Mutations in a nanobody against a Prevotellaceae acyltransferase

The nanobody covered a patch of short strands and adjoining loops on an acyltransferase from Prevotellaceae. Nonpolar side chains lay along the strands, while the loops supplied asparagines, aspartates and exposed backbone groups. Every structure and every effect on binding described here was computed, and none was measured.

Target sequence (possibly one domain of the enzyme): MKNDTARLIIGFNGTIGQSNCQSILSISETGKLIISGLTTLAKGSRLIIDNGNVELGCNFFCNGDCFIRCTSSIKVGDNNMWGWNIMLNTSDGHYTFDSGAERPLEGTIVIGKHVWLTSNIIVAKNTEVASECVVAQGTLVTGKFSEEHCLIGGVPAKIIKRGYSWKA

Starting nanobody (VHH) sequence: QVQLQESGGGLVQAGGSLRLSCAASGTTSSILMSGWYRQAPGKEREFVATIFFNGRTNYADSVKGRFTISRDNAKNTVYLQMNSLKPEDTAVYYCAVVTNFGGISGYWGQGTQVTVSS

Modelled complex:
Amino acid sequence: MKNDTARLIIGFNGTIGQSNCQSILSISETGKLIISGLTTLAKGSRLIIDNGNVELGCNFFCNGDCFIRCTSSIKVGDNNMWGWNIMLNTSDGHYTFDSGAERPLEGTIVIGKHVWLTSNIIVAKNTEVASECVVAQGTLVTGKFSEEHCLIGGVPAKIIKRGYSWKA
Amino acid sequence: QVQLQESGGGLVQAGGSLRLSCAASGTTSSILMSGWYRQAPGKEREFVATIFFNGRTNYADSVKGRFTISRDNAKNTVYLQMNSLKPEDTAVYYCAVVTNFGGISGYWGQGTQVTVSS
Repeated sequence: MKNDTARLIIGFNGTIGQSNCQSILSISETGKLIISGLTTLAKGSRLIIDNGNVELGCNFFCNGDCFIRCTSSIKVGDNNMWGWNIMLNTSDGHYTFDSGAERPLEGTIVIGKHVWLTSNIIVAKNTEVASECVVAQGTLVTGKFSEEHCLIGGVPAKIIKRGYSWKA
Repeated sequence: QVQLQESGGGLVQAGGSLRLSCAASGTTSSILMSGWYRQAPGKEREFVATIFFNGRTNYADSVKGRFTISRDNAKNTVYLQMNSLKPEDTAVYYCAVVTNFGGISGYWGQGTQVTVSS
């Protein structure tokens, strides 16, 4: 029985191997963070919204050193569990823009419900990961994975196994 | 464009050590992640170790405590120190990098053979 009140925890908690780096929450005038329940980005995590919306469903957990940078739209469903070093970036090549300056290329990221992003994963713009999927360690996720219950992995990512399930 | 050259492979007895190097050239200022992957004959390529731009490392369970990934940013080179080698570590080792230069892309080296004899 969990608390239904939305709460954001950033820069605390995490497991063995946790970074000593500071955590950052930076939301521009044109950015929004929308949370629906308990939302945890553990130690070393950085959430930077230069423009647009980051929407995180209920029971979101990232285990540390997660880097989320949004310039357009990132949507994540309920019950997501992310490990360490998960990078989401909606823009090509622009890490330092924190004003309304022109941006060359933008795209969205959509992650479904009950997705496990393990560790050392990079999610590029215009990426979709369907509900109930697992993304393996060391994966570069590009493109759209619309089939639920898959193990996804590789550089660039491919479906490794179908009919796959995981439990927190 | 990024070009990768692995070196340091070879034949070594079980219990021994090797250090692999992966020198990156070309447009290297935007490397987000560097890593080592390996492929034994008849098997799929598997993750070994990665290092992110922020210095954080991650290892496959089969190599934790024995292998260490590191990098020298001045030389644009990533290393894999492999200690306590086992016959099961025999594989072609591939370096990969992921860059964000006009888009996020992955690049691979041609591989270097590591053979661990009993």

Residues are numbered sequentially along each chain, without an antibody numbering scheme. In the starting model, the binder's L32, M33, F52, V98 and I104 gathered around target I122, with target M87 and L140 to either side. CDR2 made polar contacts with target D65, N120 and Q137, and framework residues Y37 and W108 hydrogen-bonded to the backbone of target G138 and V155. All mutations were in the binder. Each mutant was made from and compared with the parent sequence, meaning the best design up to that point.

1. M33R was predicted to be deleterious. In CDR1, the methionine had rested against target N120 and I122, and with arginine the model could not place the nanobody reliably. A charged group was probably hard to accommodate beside the nonpolar I122, where it would lose water without gaining an acidic partner. M33 was kept.

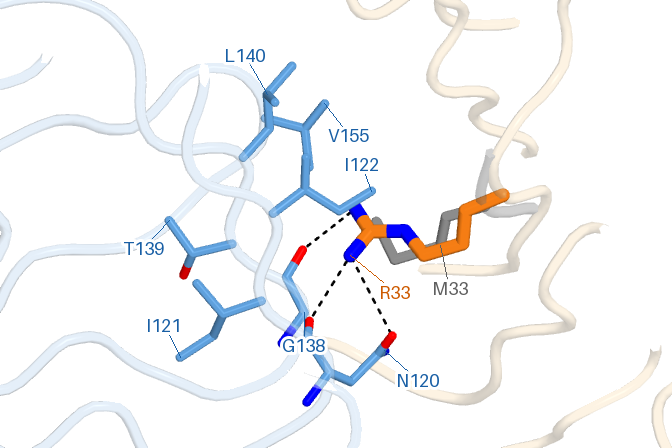
M33R near target N120, I122 and G138, with the old side chain in gray, the new one in orange and target residues in blue. The close-ups each come from a single predicted structure, whose polar contacts are dashed; the discussion ignores those that don't recur across predictions.

2. T50I gave a poorer predicted binder. The CDR2 threonine had formed a hydrogen bond with target N120, and the mutant had no dependable binding geometry. Isoleucine keeps the branched shape of threonine but replaces the hydroxyl with a larger hydrocarbon group, so the lost bond, the extra bulk or both may have been responsible. The parent sequence stood.

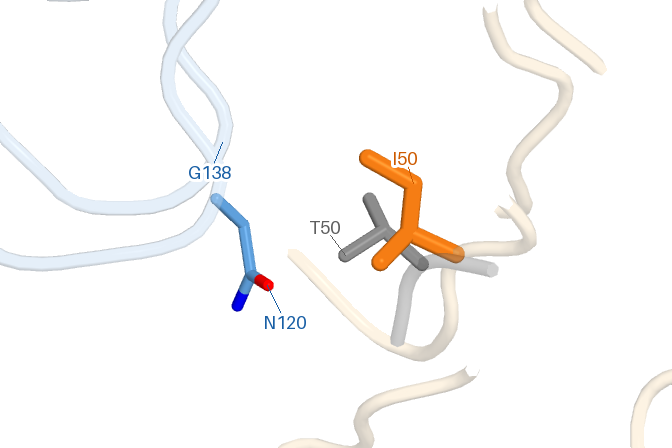
T50I beside target N120 and G138.

3. R56H was predicted to be neutral. The CDR2 arginine had made a salt bridge with target D65, bonded to the backbone of target G17 and lain against target W84 and N85. Histidine hydrogen-bonded to D65 and touched target S19 and N85, while binder N100 lost its contact with target D92. A shorter polar residue could apparently stand in for arginine, but it offered no advantage and was not adopted.

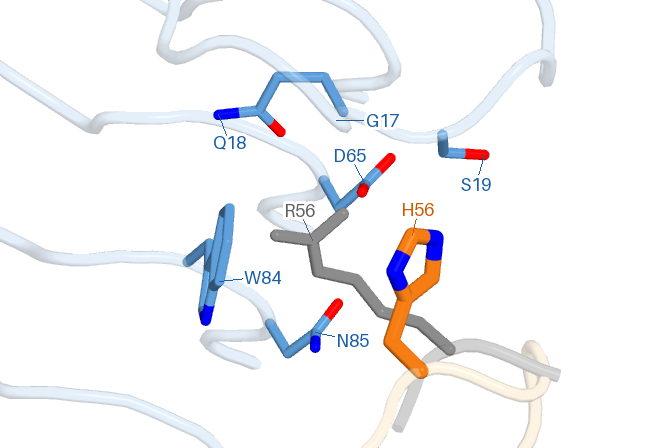
R56H among target G17, S19, D65, W84 and N85.

4. With F52L, computed binding went down. The CDR2 phenylalanine had spread across target N85, N120 and I122, whereas the leucine mutant could not be docked with confidence. Since leucine is also nonpolar, the result suggested that this site needed the breadth or flat shape of the ring as well as its hydrophobicity. F52 was retained.

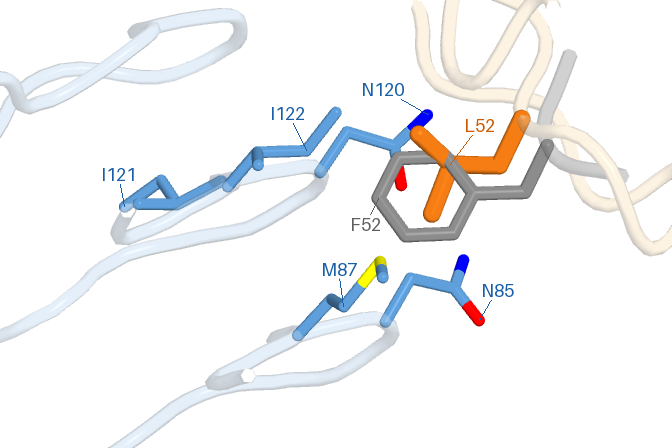
F52L facing target N85, M87, N120 and I122.

5. R56G made the nanobody more likely to bind, by the model. Glycine gave up the salt bridge to target D65 and the bond to target G17, and only grazed target N85 and N120. Elsewhere, binder F53 gained a contact with target F67, and binder N100 lost its contact with target D92. Removing the long side chain may have let CDR2 settle its aromatic residues more closely against the target, outweighing the lost polar contacts. This mutant became the parent sequence.

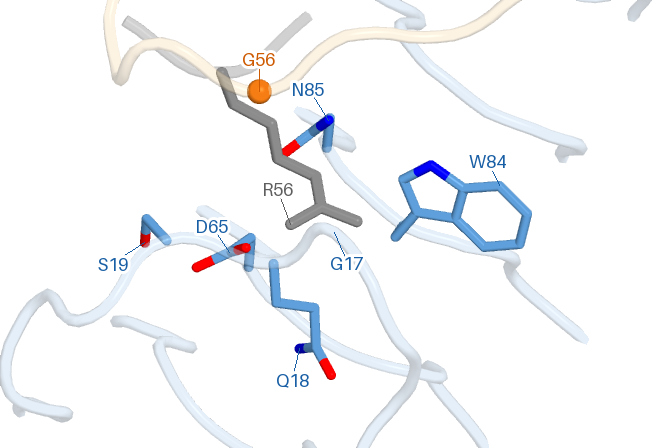
R56G with target G17, D65, W84 and N85.

6. L32I, F53L and V98L together gave a much poorer predicted binder. In the parent, binder L32 had touched target M87 and I122, binder F53 had met target F67 and M87, and binder V98 had sat against target I122 and L140. No trustworthy complex emerged for the mutant. All three replacements were nonpolar, which suggested that the patch was sensitive to side-chain shape, although the loss could not be assigned to any one of them. None was carried forward.

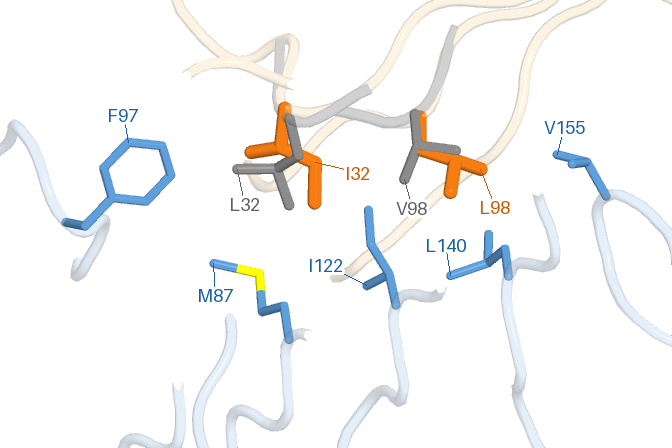
V98L and L32I near target M87, I122 and L140, with the mutant laid onto the parent's pose.

7. For F52Y, G56N and G103P combined, computed binding fell sharply. The tyrosine hydrogen-bonded to the backbone of target N85, N120 and I121, the asparagine bonded to target N85, and the CDR3 proline pressed against target D92. Binder Y37 also reached target V155. However, position 52 no longer touched target M87, binder M33 drew away from target N120 and G138, and binder T50 lost close packing with N120. The new hydrogen bonds may have come at the expense of the central fit, but no single mutation could be blamed. The parent sequence was unchanged.

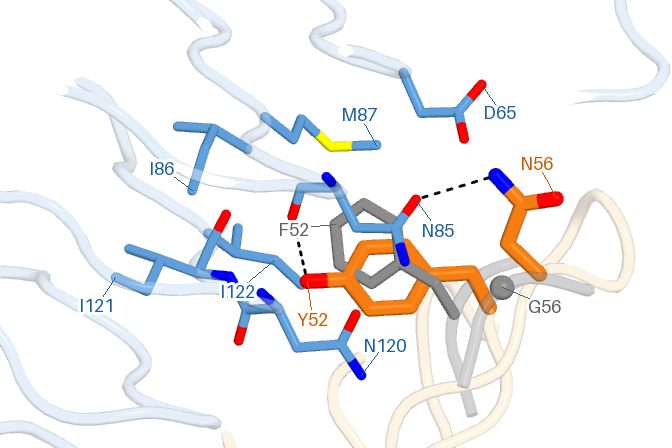
F52Y and G56N with target N85, M87, N120, I121 and I122.

8. G56Q, N100Q and G106Y left computed binding about where it was. All three positions had made only slight contact before. Binder Q56 now bonded to target D65 and the G17 backbone, binder Q100 bonded to the backbone of target S91, and binder Y106 in CDR3 covered target L140, V155 and P156. In the framework, Y37 reached target V155 and E44 formed a salt bridge with target K158. Meanwhile, binder M33 and T50 loosened against target N120, and binder F52 left target I121. Gains at the edges may have been offset by losses at the center, and the mutant was set aside.

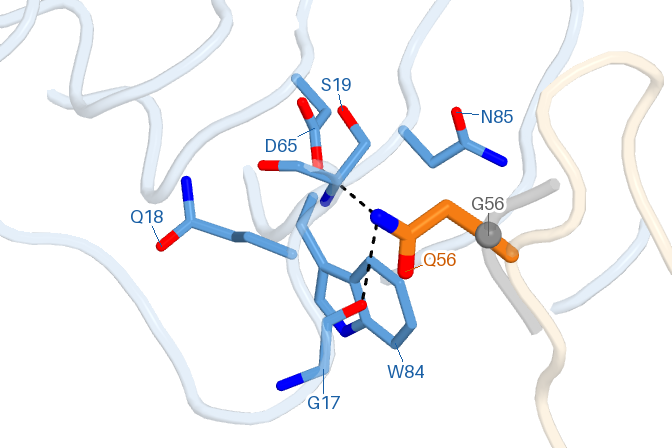
G56Q beside target G17, D65, W84 and N85.

9. M33S was predicted to be strongly deleterious. The parent's methionine had spanned target N120, I122 and G138, and with serine the placement of the binder became uncertain. So short and polar a side chain would probably leave a gap. Taken with M33R, this pointed to a need for both length and nonpolar character, and methionine stayed.

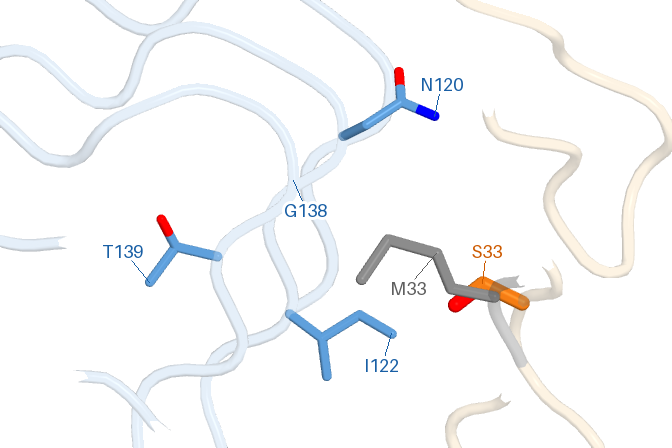
M33S near target N120, I122, G138 and T139.

10. The mutant carrying M33L, F52Y and F53W was far less likely to bind, by the model. The original residues had together covered the target from F67 and M87 across to I122 and G138, and the model found no convincing arrangement for their replacements. Branching at 33, a hydroxyl at 52 or a larger ring at 53 could each have disturbed the fit. F52Y had now appeared in two much poorer predicted binders, though never alone. All three mutations were dropped.

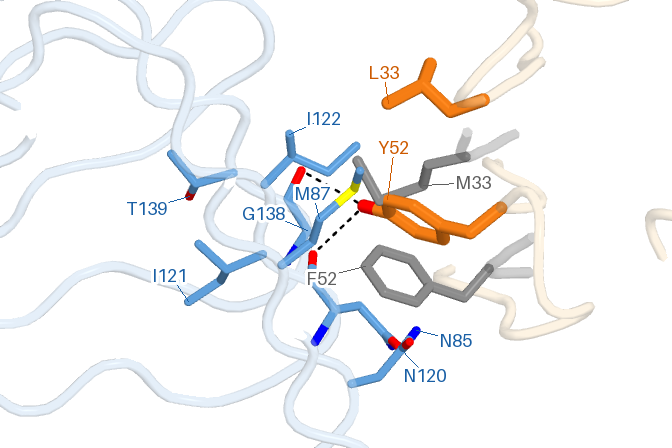
F52Y and M33L against target N85, M87, N120, I122 and G138.

11. G103S made no appreciable difference to computed binding. Glycine and serine alike merely brushed target D92. This CDR3 position seemed peripheral enough to accept a small side chain without benefiting from it, and the parent sequence kept its glycine.

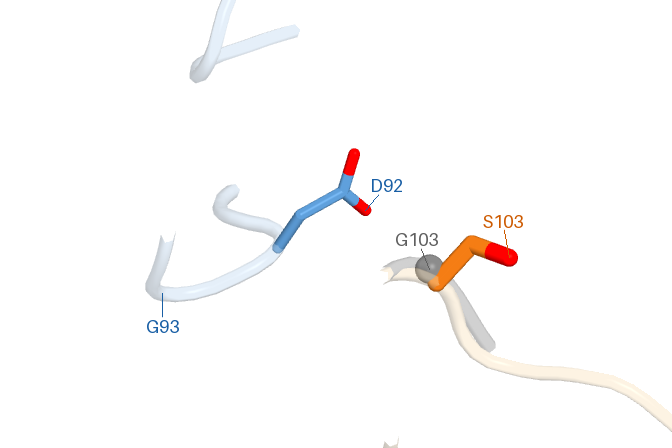
G103S next to target D92 and G93.

12. I51Y, F53I and G56T, all in CDR2, were predicted to be highly deleterious as a set. Binder I51 and G56 had made only marginal contact, while binder F53 had leaned on target F67 and M87. The mutant's binding mode was unresolved. Loss of the ring at 53 was one plausible cause, but a bulky tyrosine at 51 or a branched threonine at 56 could also have reshaped the loop. The set was discarded.

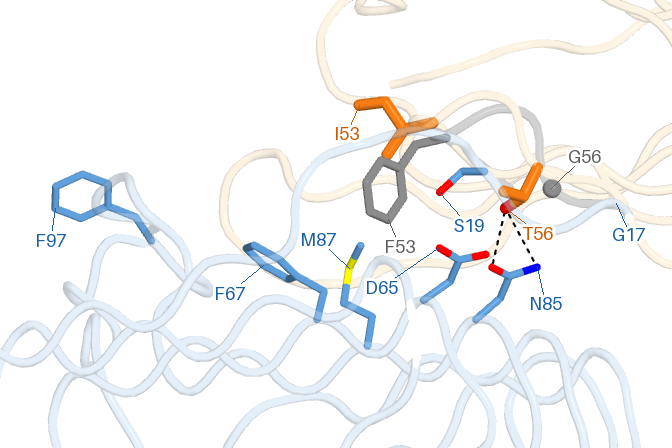
G56T and F53I with target D65, F67, N85 and M87.

13. With S105L, computed binding dropped steeply. The CDR3 serine had scarcely reached target L140, yet the leucine mutant yielded no reliable complex. The contacts did not explain so large an effect, and a change in the loop's own conformation was only one possibility. S105 remained.

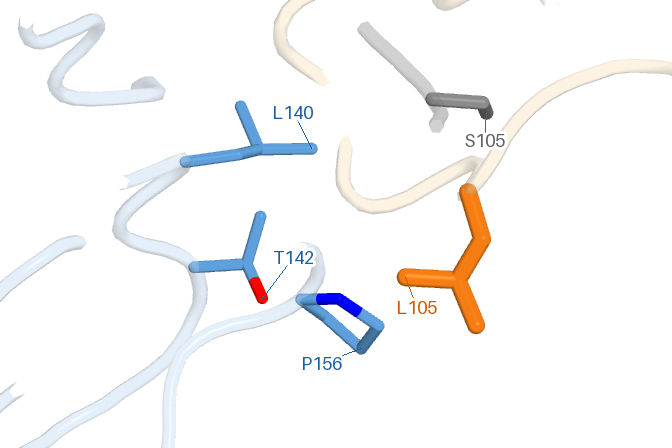
S105L near target L140, T142 and P156.

14. F52S produced a much poorer predicted binder. In the parent, the ring had contacted target N85, M87, N120, I121 and I122, a surface that serine is too small to cover, and the model settled on no clear pose. Like F52L, the result suggested that the full phenyl ring mattered here. The mutation was not taken up.

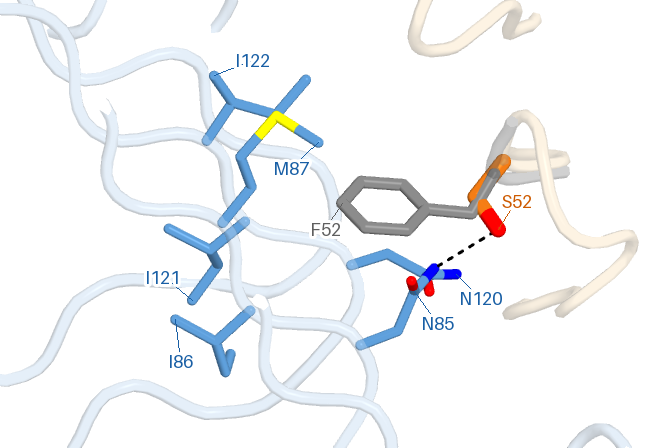
F52S facing target N85, M87, N120, I121 and I122.

15. L32F left the nanobody much less likely to bind, by the model. The CDR1 leucine had fitted against target M87 and I122, and the phenylalanine mutant could not be positioned with any certainty. The space was probably too confined for a larger, rigid ring, however well its chemistry matched. Leucine was kept.

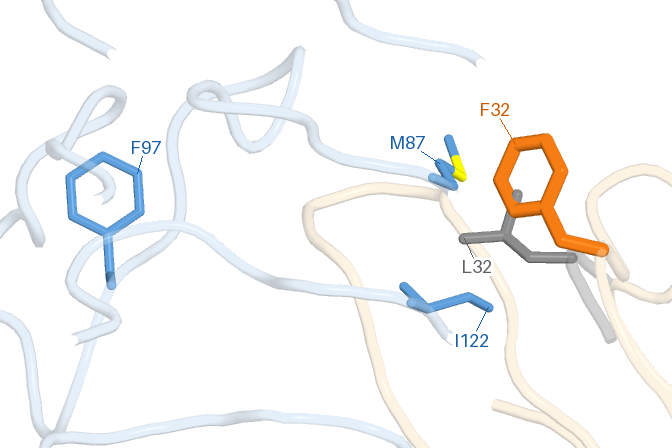
L32F beside target M87, F97 and I122.

16. G56K, N58S and G106F together were predicted to be beneficial. Lysine restored a salt bridge with target D65 and touched target N85. At 58 in CDR2, serine gave up the asparagine's contact with target W84 but kept the hydrogen bond to target Q137 and added one to target S119. Phenylalanine lay over target L140, V155 and P156, a nonpolar patch that glycine had hardly reached. Binder Y59 gained a backbone hydrogen bond to Q137, and binder Y37 met V155. Some packing was lost, between binder T50 and target N120, binder F52 and target I121, and binder I104 and target I122. Each new side chain suited its surroundings, but their contributions could not be separated. All three entered the parent sequence.

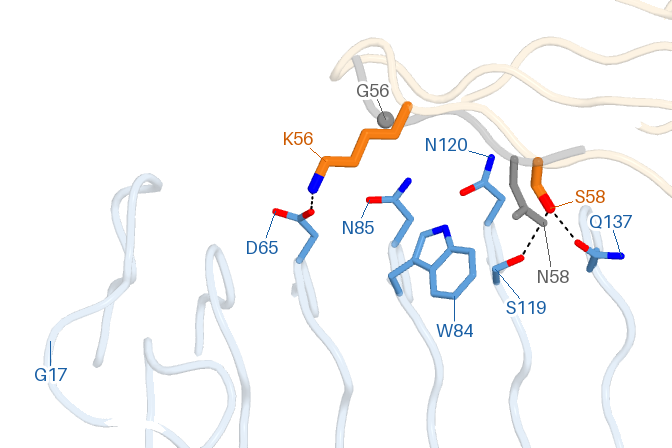
N58S and G56K with target D65, W84, N85, S119, N120 and Q137.

17. N100K gave a better predicted binder. In the parent, the CDR3 asparagine had hydrogen-bonded to the backbone of target G93, whereas lysine lay against target N89. Binder F52 gained a contact with target F67, and binder K56 lost its contact with target N85. The longer side chain may have fitted this edge better. Its charge might also have suited the nearby target D92, although no salt bridge was seen. The mutation was carried forward.

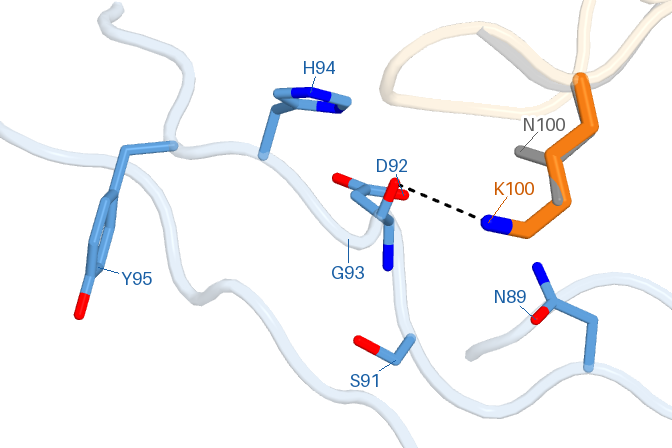
N100K near target N89, D92, G93 and H94.

The best design overall was mutant 17, which differed from the start by R56K, N58S, N100K and G106F. It was a far better predicted binder than the starting nanobody, and its interface was modelled with confidence.

Final sequence: QVQLQESGGGLVQAGGSLRLSCAASGTTSSILMSGWYRQAPGKEREFVATIFFNGKTSYADSVKGRFTISRDNAKNTVYLQMNSLKPEDTAVYYCAVVTKFGGISFYWGQGTQVTVSS

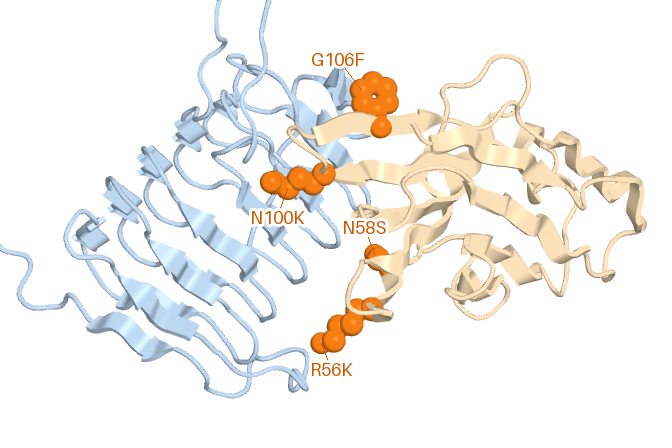
The whole final complex, with the target in pale blue, the binder in pale orange and the side chains that differ from the start as orange spheres.

For this target, the predictions favored a closely fitted nonpolar center over target F67, M87, I122 and L140. On the binder, that meant leucine at 32, a long nonpolar methionine at 33 and phenylalanine at 52, each supported by single mutations. F53 and V98 completed the center but were changed only in combinations. Binder T50 supplied a small hydroxyl-bearing side chain for target N120. Binder I104 and the framework residues Y37, F47 and W108 also belonged to the interface, but were never varied.

The modelled gains came from the rim. Lysine at binder position 100 helped on its own, while lysine at 56 facing target D65, serine at 58 by target S119 and Q137, and phenylalanine at 106 over target L140, V155 and P156 helped as a group. The salt bridge from position 56 appeared optional, since glycine there was a better predicted binder than arginine. The predictions argued against a charged or very short residue at 33, a smaller one at 52, a ring at 32, isoleucine at 50 and leucine at 105. They also gave no reason to add hydrogen bonds at the cost of the central fit.